Q: What is the target?

A: A nonstructural protein from Dulem virus 197, possibly just one domain of it. The site spans helices, strands and loops.

Q: The target's sequence is: MTIFAIYDLKAKKFVSYYVVDNTADFIRSIVSLVNSGKEENNLVKYSDEFELYKIGVIDSIDGSISALHELVGLLSDFRGAVAHV

The starting binder, a nanobody, is: QVQLQESGGGLVQAGGSLRLSCAASGRSISLYSAGWFRQAPGKEREFVATVAKDSNNPVYADFVKGRFTLSRDNAKNMVYLQMNSLKPEDTAVYYCGATLFRGAVRNPEDILYWGQGTQVTVSS

This is the structural model for those sequences.
């Protein structure tokens, strides 16, 4: 399992955490959110102020957690991308 | 959505060369980090070469450095793999992959879009 987190560039802290089984499905959900037009959501309205990181991996057998600090990109990097139907 | 189609695979003798092509459609390849992975029968798909969307400096797996060269032509919406000094252990299906990750990815799990693959067979 992979741990993702959203970093708020203005607040200078991580603000949301996600533990996921499938990276591609998770990224497709973020693409869908960013392109949803739902401007009441700050992640959509201010998508250029948030970064997505891969911050860890969880071993599904022994529960151990390995830390990572890998920038995926700005949420605004996903604008105009279309998830495969 | 981006669609990827590989071509240029085939049979070649050891020491020979091939150039693989990956045609992108539906979206500009410049929006993606992209590159090449390969899979031999009974093995997991493995990293060969990728380049970040904002970079002209590809990264290569240790086993292919110096022999293979990844290039991208955004105007033609193409990604290429020039393979020189081919060895029988290079025999595999070669896949073009693309992702929205900003960096050059090495893990196949981080690839969002795959081509159908092209067979490369290197005879001894």

How should I read the results?

A: Structures and binding effects are all predicted; no binder here has been made or tested. Numbering runs sequentially along each chain, without an antibody scheme. Edits are always to the binder, and each variant builds on the working design, the best so far.

Q: Will the target be bound less tightly after K53R+V105T+N107L?

A: Yes, less tightly, by prediction. One edit lies in CDR2 and two in CDR3. Neither this variant nor the start can be placed reliably on the target, so contacts offer no explanation.

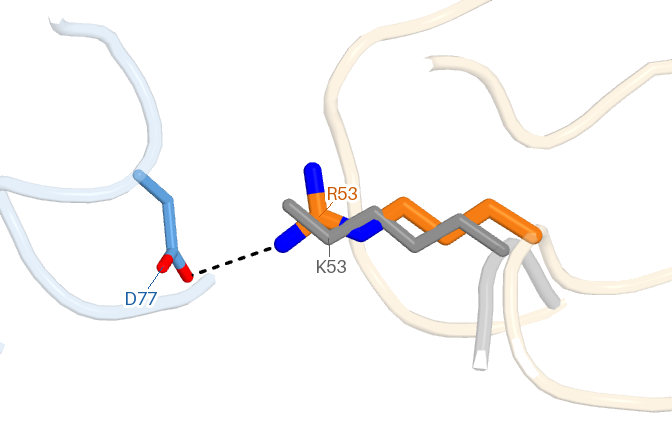
K53R near target D77, with the old side chain gray, the new one orange and target residues blue. Throughout, dashed lines are the polar contacts of just the one model drawn; the text goes by what most predictions agree on, which may be fewer bonds.

Q: Is K53H+F101W+E109Q an upgrade for binding?

A: No, it's a predicted downgrade. It enlarges a CDR3 ring and removes charges from CDR2 and CDR3, but the placement remains too uncertain to interpret.

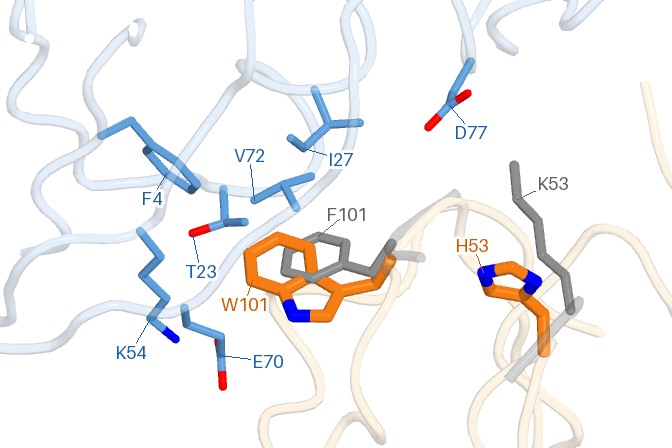
F101W and K53H, with target residues including I27, V72 and D77.

Q: Does I29L+E109D+L112M still hold onto the target as well?

A: Yes, and even better in the model, so it becomes the working design. A credible pose appears. In CDR3, M112 rests against target A24 and I27 and hydrogen-bonds through backbone with target R28, while D109 grazes target T23 and A24. L29, in CDR1, makes no lasting contact. Flexible methionine may suit that greasy helical surface, though its effect isn't isolated.

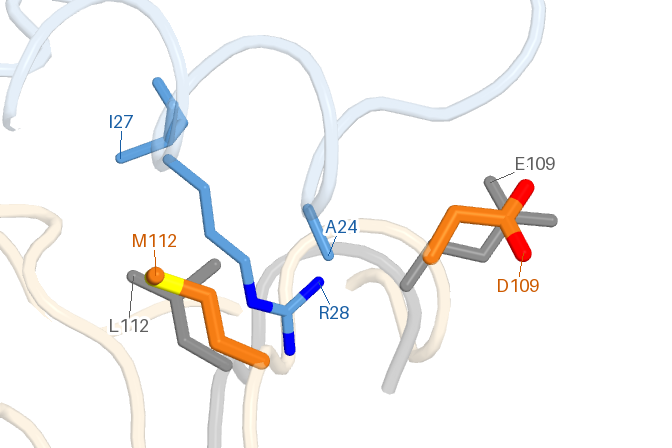
L112M and E109D, with target A24, I27 and R28.

Q: Does F101E+Y113F weaken the interaction?

A: Yes, it is predicted to weaken it greatly, and the pose becomes uncertain. In the working design, CDR3's F101 nestles against target F4, T23, I27 and V72, whereas Y113 only brushes target R28 and V82. Putting a charge into that largely hydrophobic patch is the likelier problem.

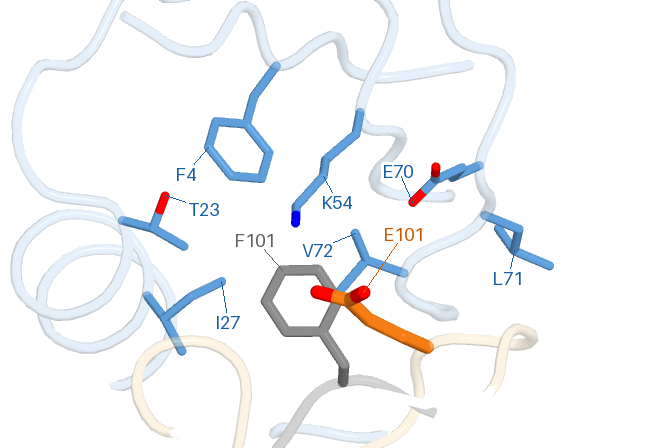
F101E, with target residues including F4, T23, I27 and V72.

Q: Does L31F+A52G outperform the working design at binding?

A: Yes, it is predicted to, and both edits carry forward. Neither position, in CDR1 and CDR2 respectively, touches the target consistently before or after. Binder L100 does gain contact with target I27, so the benefit may come indirectly, through loop shape.

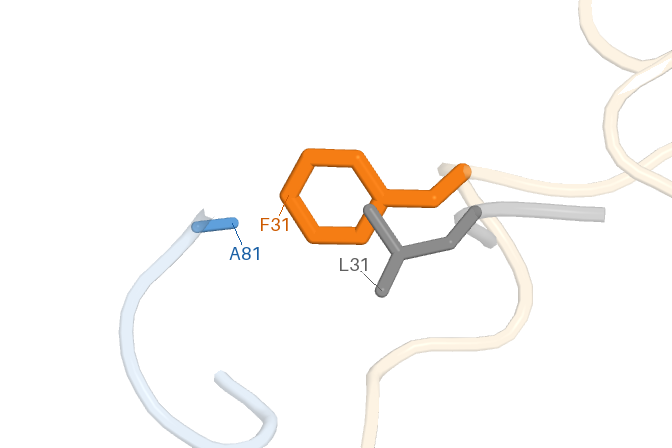
L31F, with target A81.

Q: Will the target be bound less tightly after R27G+L100Y+F101L?

A: Yes, far less tightly in the model, with no dependable pose. Beforehand, CDR3's L100 lies against target I27 and F78, and F101 against target T23, I27 and V72. Enlarging one while shrinking the other may spoil the fit. The edit to CDR1's R27, which only skims target G80 to V82, could also contribute.

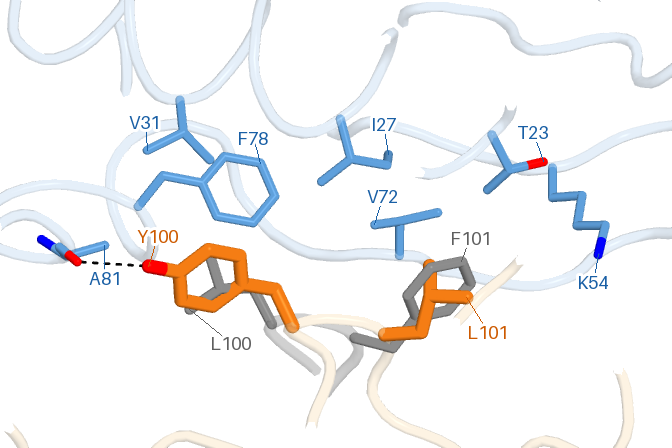
L100Y and F101L, with target residues including I27, V72 and F78.

Q: Is R27L+D110K+M112S an upgrade?

A: No, it's a large predicted downgrade that leaves the placement unclear. CDR3's D110 forms a salt bridge with target K54, despite the like charge of target E70 nearby. Lysine would turn that bridge into repulsion, and serine offers little to replace M112's hydrophobic contact. Either could matter.

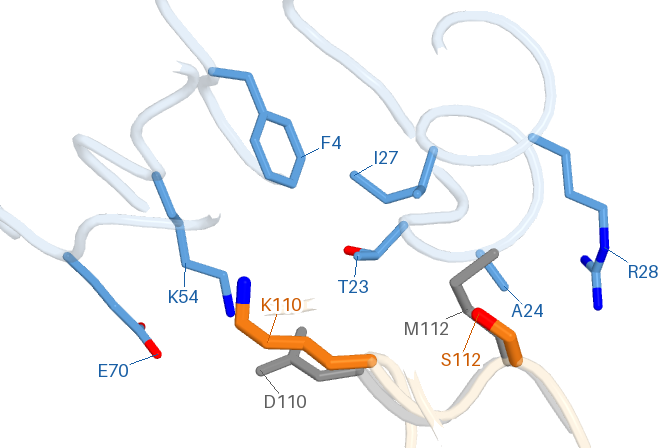
M112S and D110K laid onto the earlier design's pose, with target residues including A24, I27, K54 and E70.

Q: Does S28D+F101W+D109Y hold on as well?

A: No, it is expected to hold on far less well, and no clear pose emerges. CDR1's S28 starts out clear of the target, but F101 and D109 both border target T23. Two bulkier side chains there may crowd the interface.

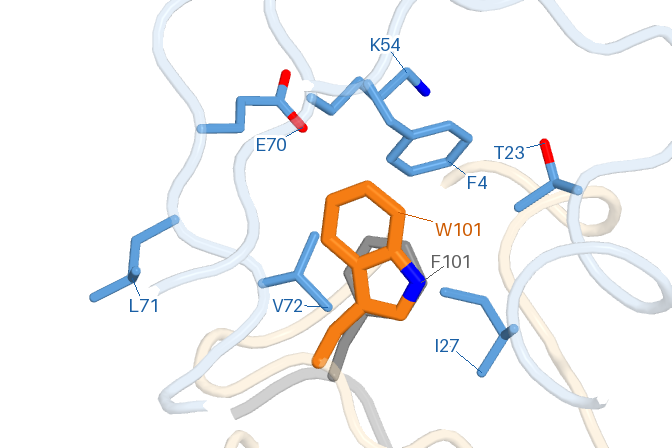
F101W, with target residues including F4, T23, I27 and V72.

Q: Does R27Y+S28T+K53R weaken the interaction?

A: No, the predicted interaction is essentially unaffected, so the working design stays. R53 turns a faint contact with target D77 into a close one with a salt bridge. However, Y27 gives up arginine's light touch, T28 adds no contact, and F101 loses its packing against target I27. Gains and losses may cancel.

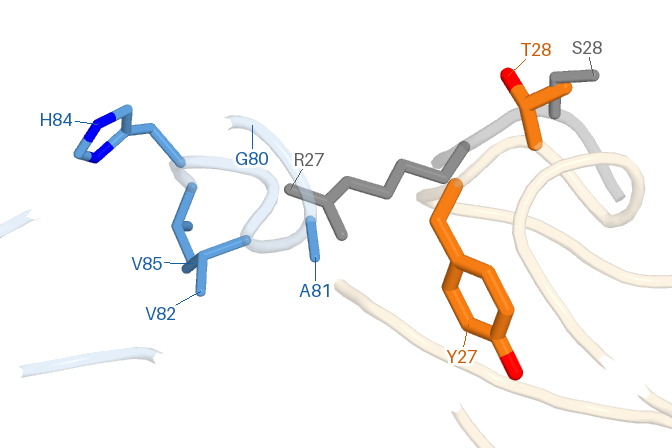
R27Y and S28T, with target G80, A81, V82, H84 and V85.

Q: Does S28K+L100N+I111V outperform the working design?

A: No, it underperforms by a wide margin in the prediction, and its position is unresolved. Polar asparagine may be a poor substitute for leucine beside target I27 and F78. But the variant also adds a CDR1 charge and trims CDR3's I111, which grazes target A24, so the cause is unclear.

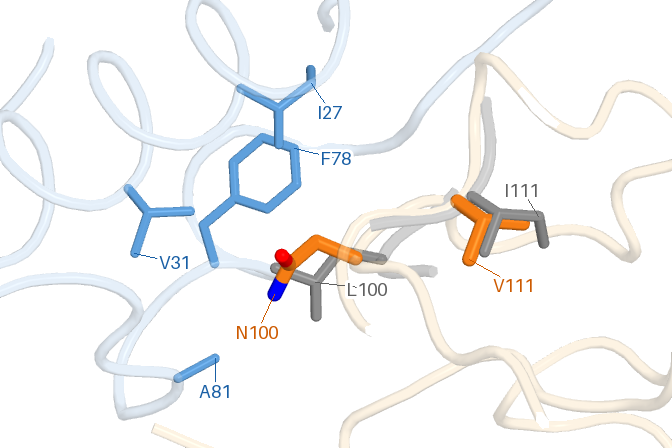
L100N and I111V, with target I27, V31, F78 and A81.

Q: Will the target be bound less tightly after S28E+R102K?

A: Yes, less tightly, as modelled. In CDR3, K102 keeps the backbone-to-backbone hydrogen bond with target V72 but loses arginine's salt bridge to target D77. Position 28 stays out of contact. Arginine's longer reach and broader charged tip probably suit that aspartate better.

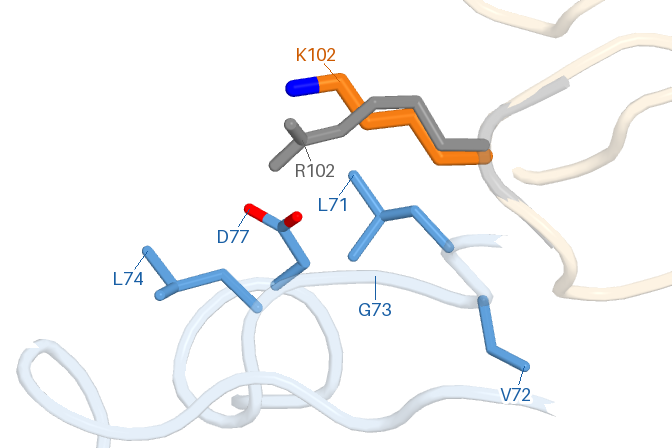
R102K, with target L71 to L74 and D77.

Q: Is G26N+L100N an upgrade?

A: No, it's a predicted downgrade. CDR1's position 26 loses its faint contact with target H84. N100 still meets target I27 and F78, and even reaches target V31, but an amide among hydrophobic groups gives up water without finding good hydrogen-bond partners. That may outweigh the added contact.

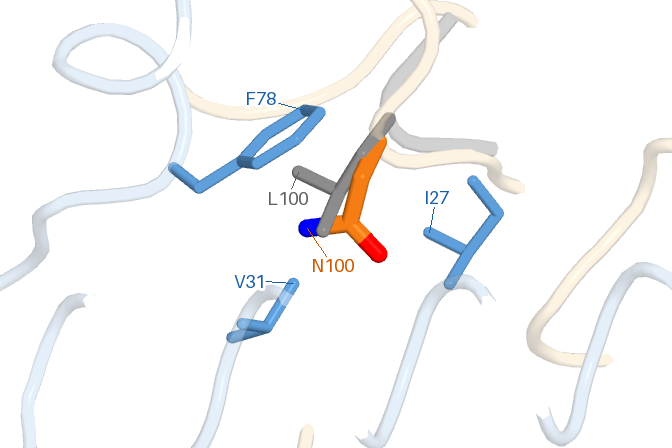
L100N, with target I27, V31 and F78.

Q: Does G26S+R102N+Y113K hold on as well?

A: No, its predicted hold is far weaker, and the pose is in doubt. Short, neutral asparagine cannot reproduce R102's salt bridge with target D77. Lysine at 113 may also put a positive charge near target R28, which the tyrosine brushes.

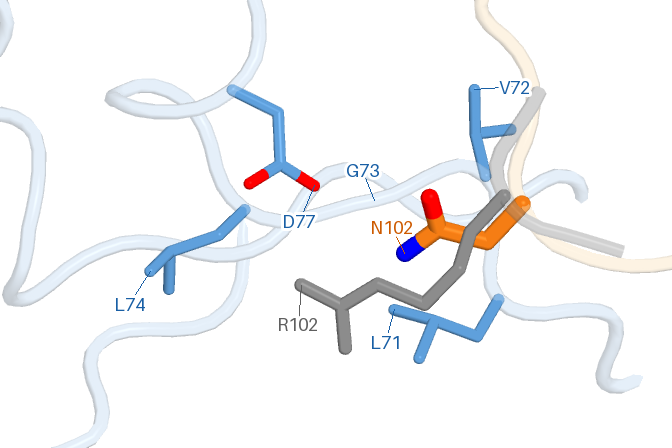
R102N laid onto the earlier design's pose, with target L71 to L74 and D77.

Q: Does R27Y+D109S+D110S weaken the interaction?

A: Yes, sharply, according to the prediction, which no longer settles on a pose. R27Y is tolerated in an earlier variant, so suspicion falls on removing the two CDR3 acids, especially D110 with its bridge to target K54.

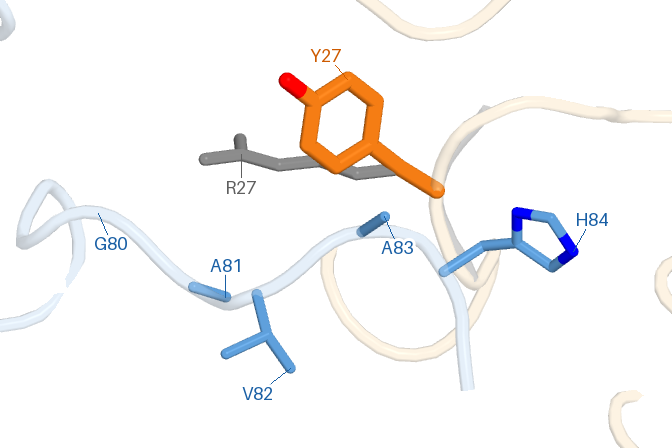
R27Y laid onto the earlier design's pose, with target G80 to H84.

Q: Does G26D+D54L+N107F outperform the working design?

A: Yes, by a large predicted margin, and it becomes the working design. CDR3's position 107, previously out of contact, now sets a phenyl ring against target L68, plausibly extending the hydrophobic interface. D26 gives up glycine's light touch on target H84, and CDR2's position 54 remains out of contact.

The pose also shifts. Binder R27 now lies against target A83 and hydrogen-bonds to its backbone, and F31 meets target H84. Meanwhile L100 leaves target F78, and M112 loses its hydrogen bond with target R28. No single edit can take the credit.

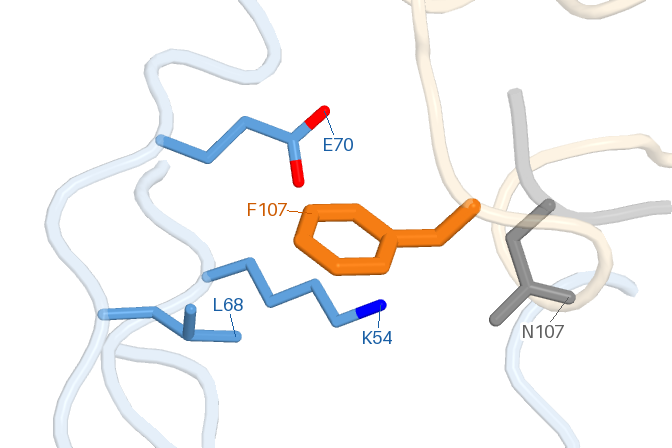
N107F, with target K54, L68 and E70.

Q: Will the target be bound less tightly after Y32T+V105K+Y113E?

A: Yes, far less tightly by prediction, with no trustworthy pose. In the working design, CDR1's Y32 leans on target H84 and hydrogen-bonds to its backbone. Y113 leans on target V85 and hydrogen-bonds to the backbone of both residues. Losing both tyrosines probably releases the target's tail, though V105K, near target E70, may play a part.

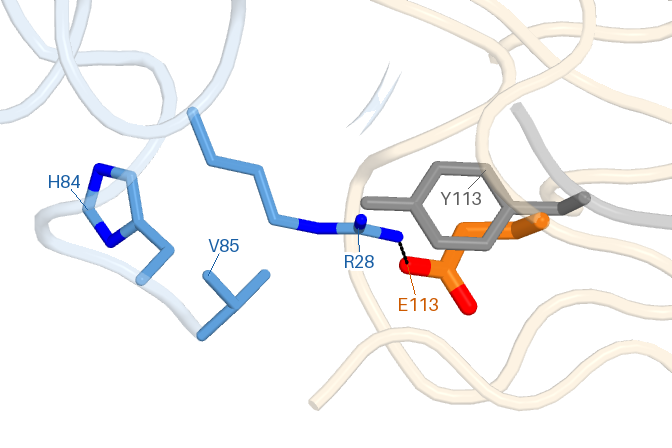
Y113E, with target R28, H84 and V85.

Q: Which design is best overall?

A: The one combining I29L+E109D+L112M, L31F+A52G and G26D+D54L+N107F. It is predicted to bind far better than the start, with a confidently modelled interface.

Its sequence is: QVQLQESGGGLVQAGGSLRLSCAASDRSLSFYSAGWFRQAPGKEREFVATVGKLSNNPVYADFVKGRFTLSRDNAKNMVYLQMNSLKPEDTAVYYCGATLFRGAVRFPDDIMYWGQGTQVTVSS

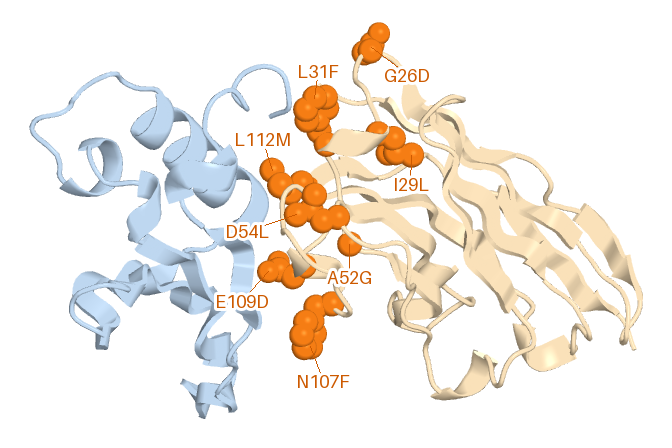
The whole final complex, with the target pale blue, the binder pale orange and side chains that differ from the start as orange spheres.

Q: What does this target want from a binder?

A: The predictions favor a hydrophobic CDR3 center: L100, F101 and M112 around target I27, with F101 also reaching target V72, and F107 against target L68. Around it, they favor matched charges, with R102 pairing with target D77, and D109 and D110 with target K54. At the target's tail, A83 to V85, they favor R27 and the aromatic F31, Y32 and Y113, which together supply packing and hydrogen bonds to its backbone.

They argue against polar side chains at 100 and 112, charging or resizing F101, replacing R102 even with lysine, removing the acids at 109 and 110, and dropping the two tyrosines. Because every variant combines edits, each preference remains an inference.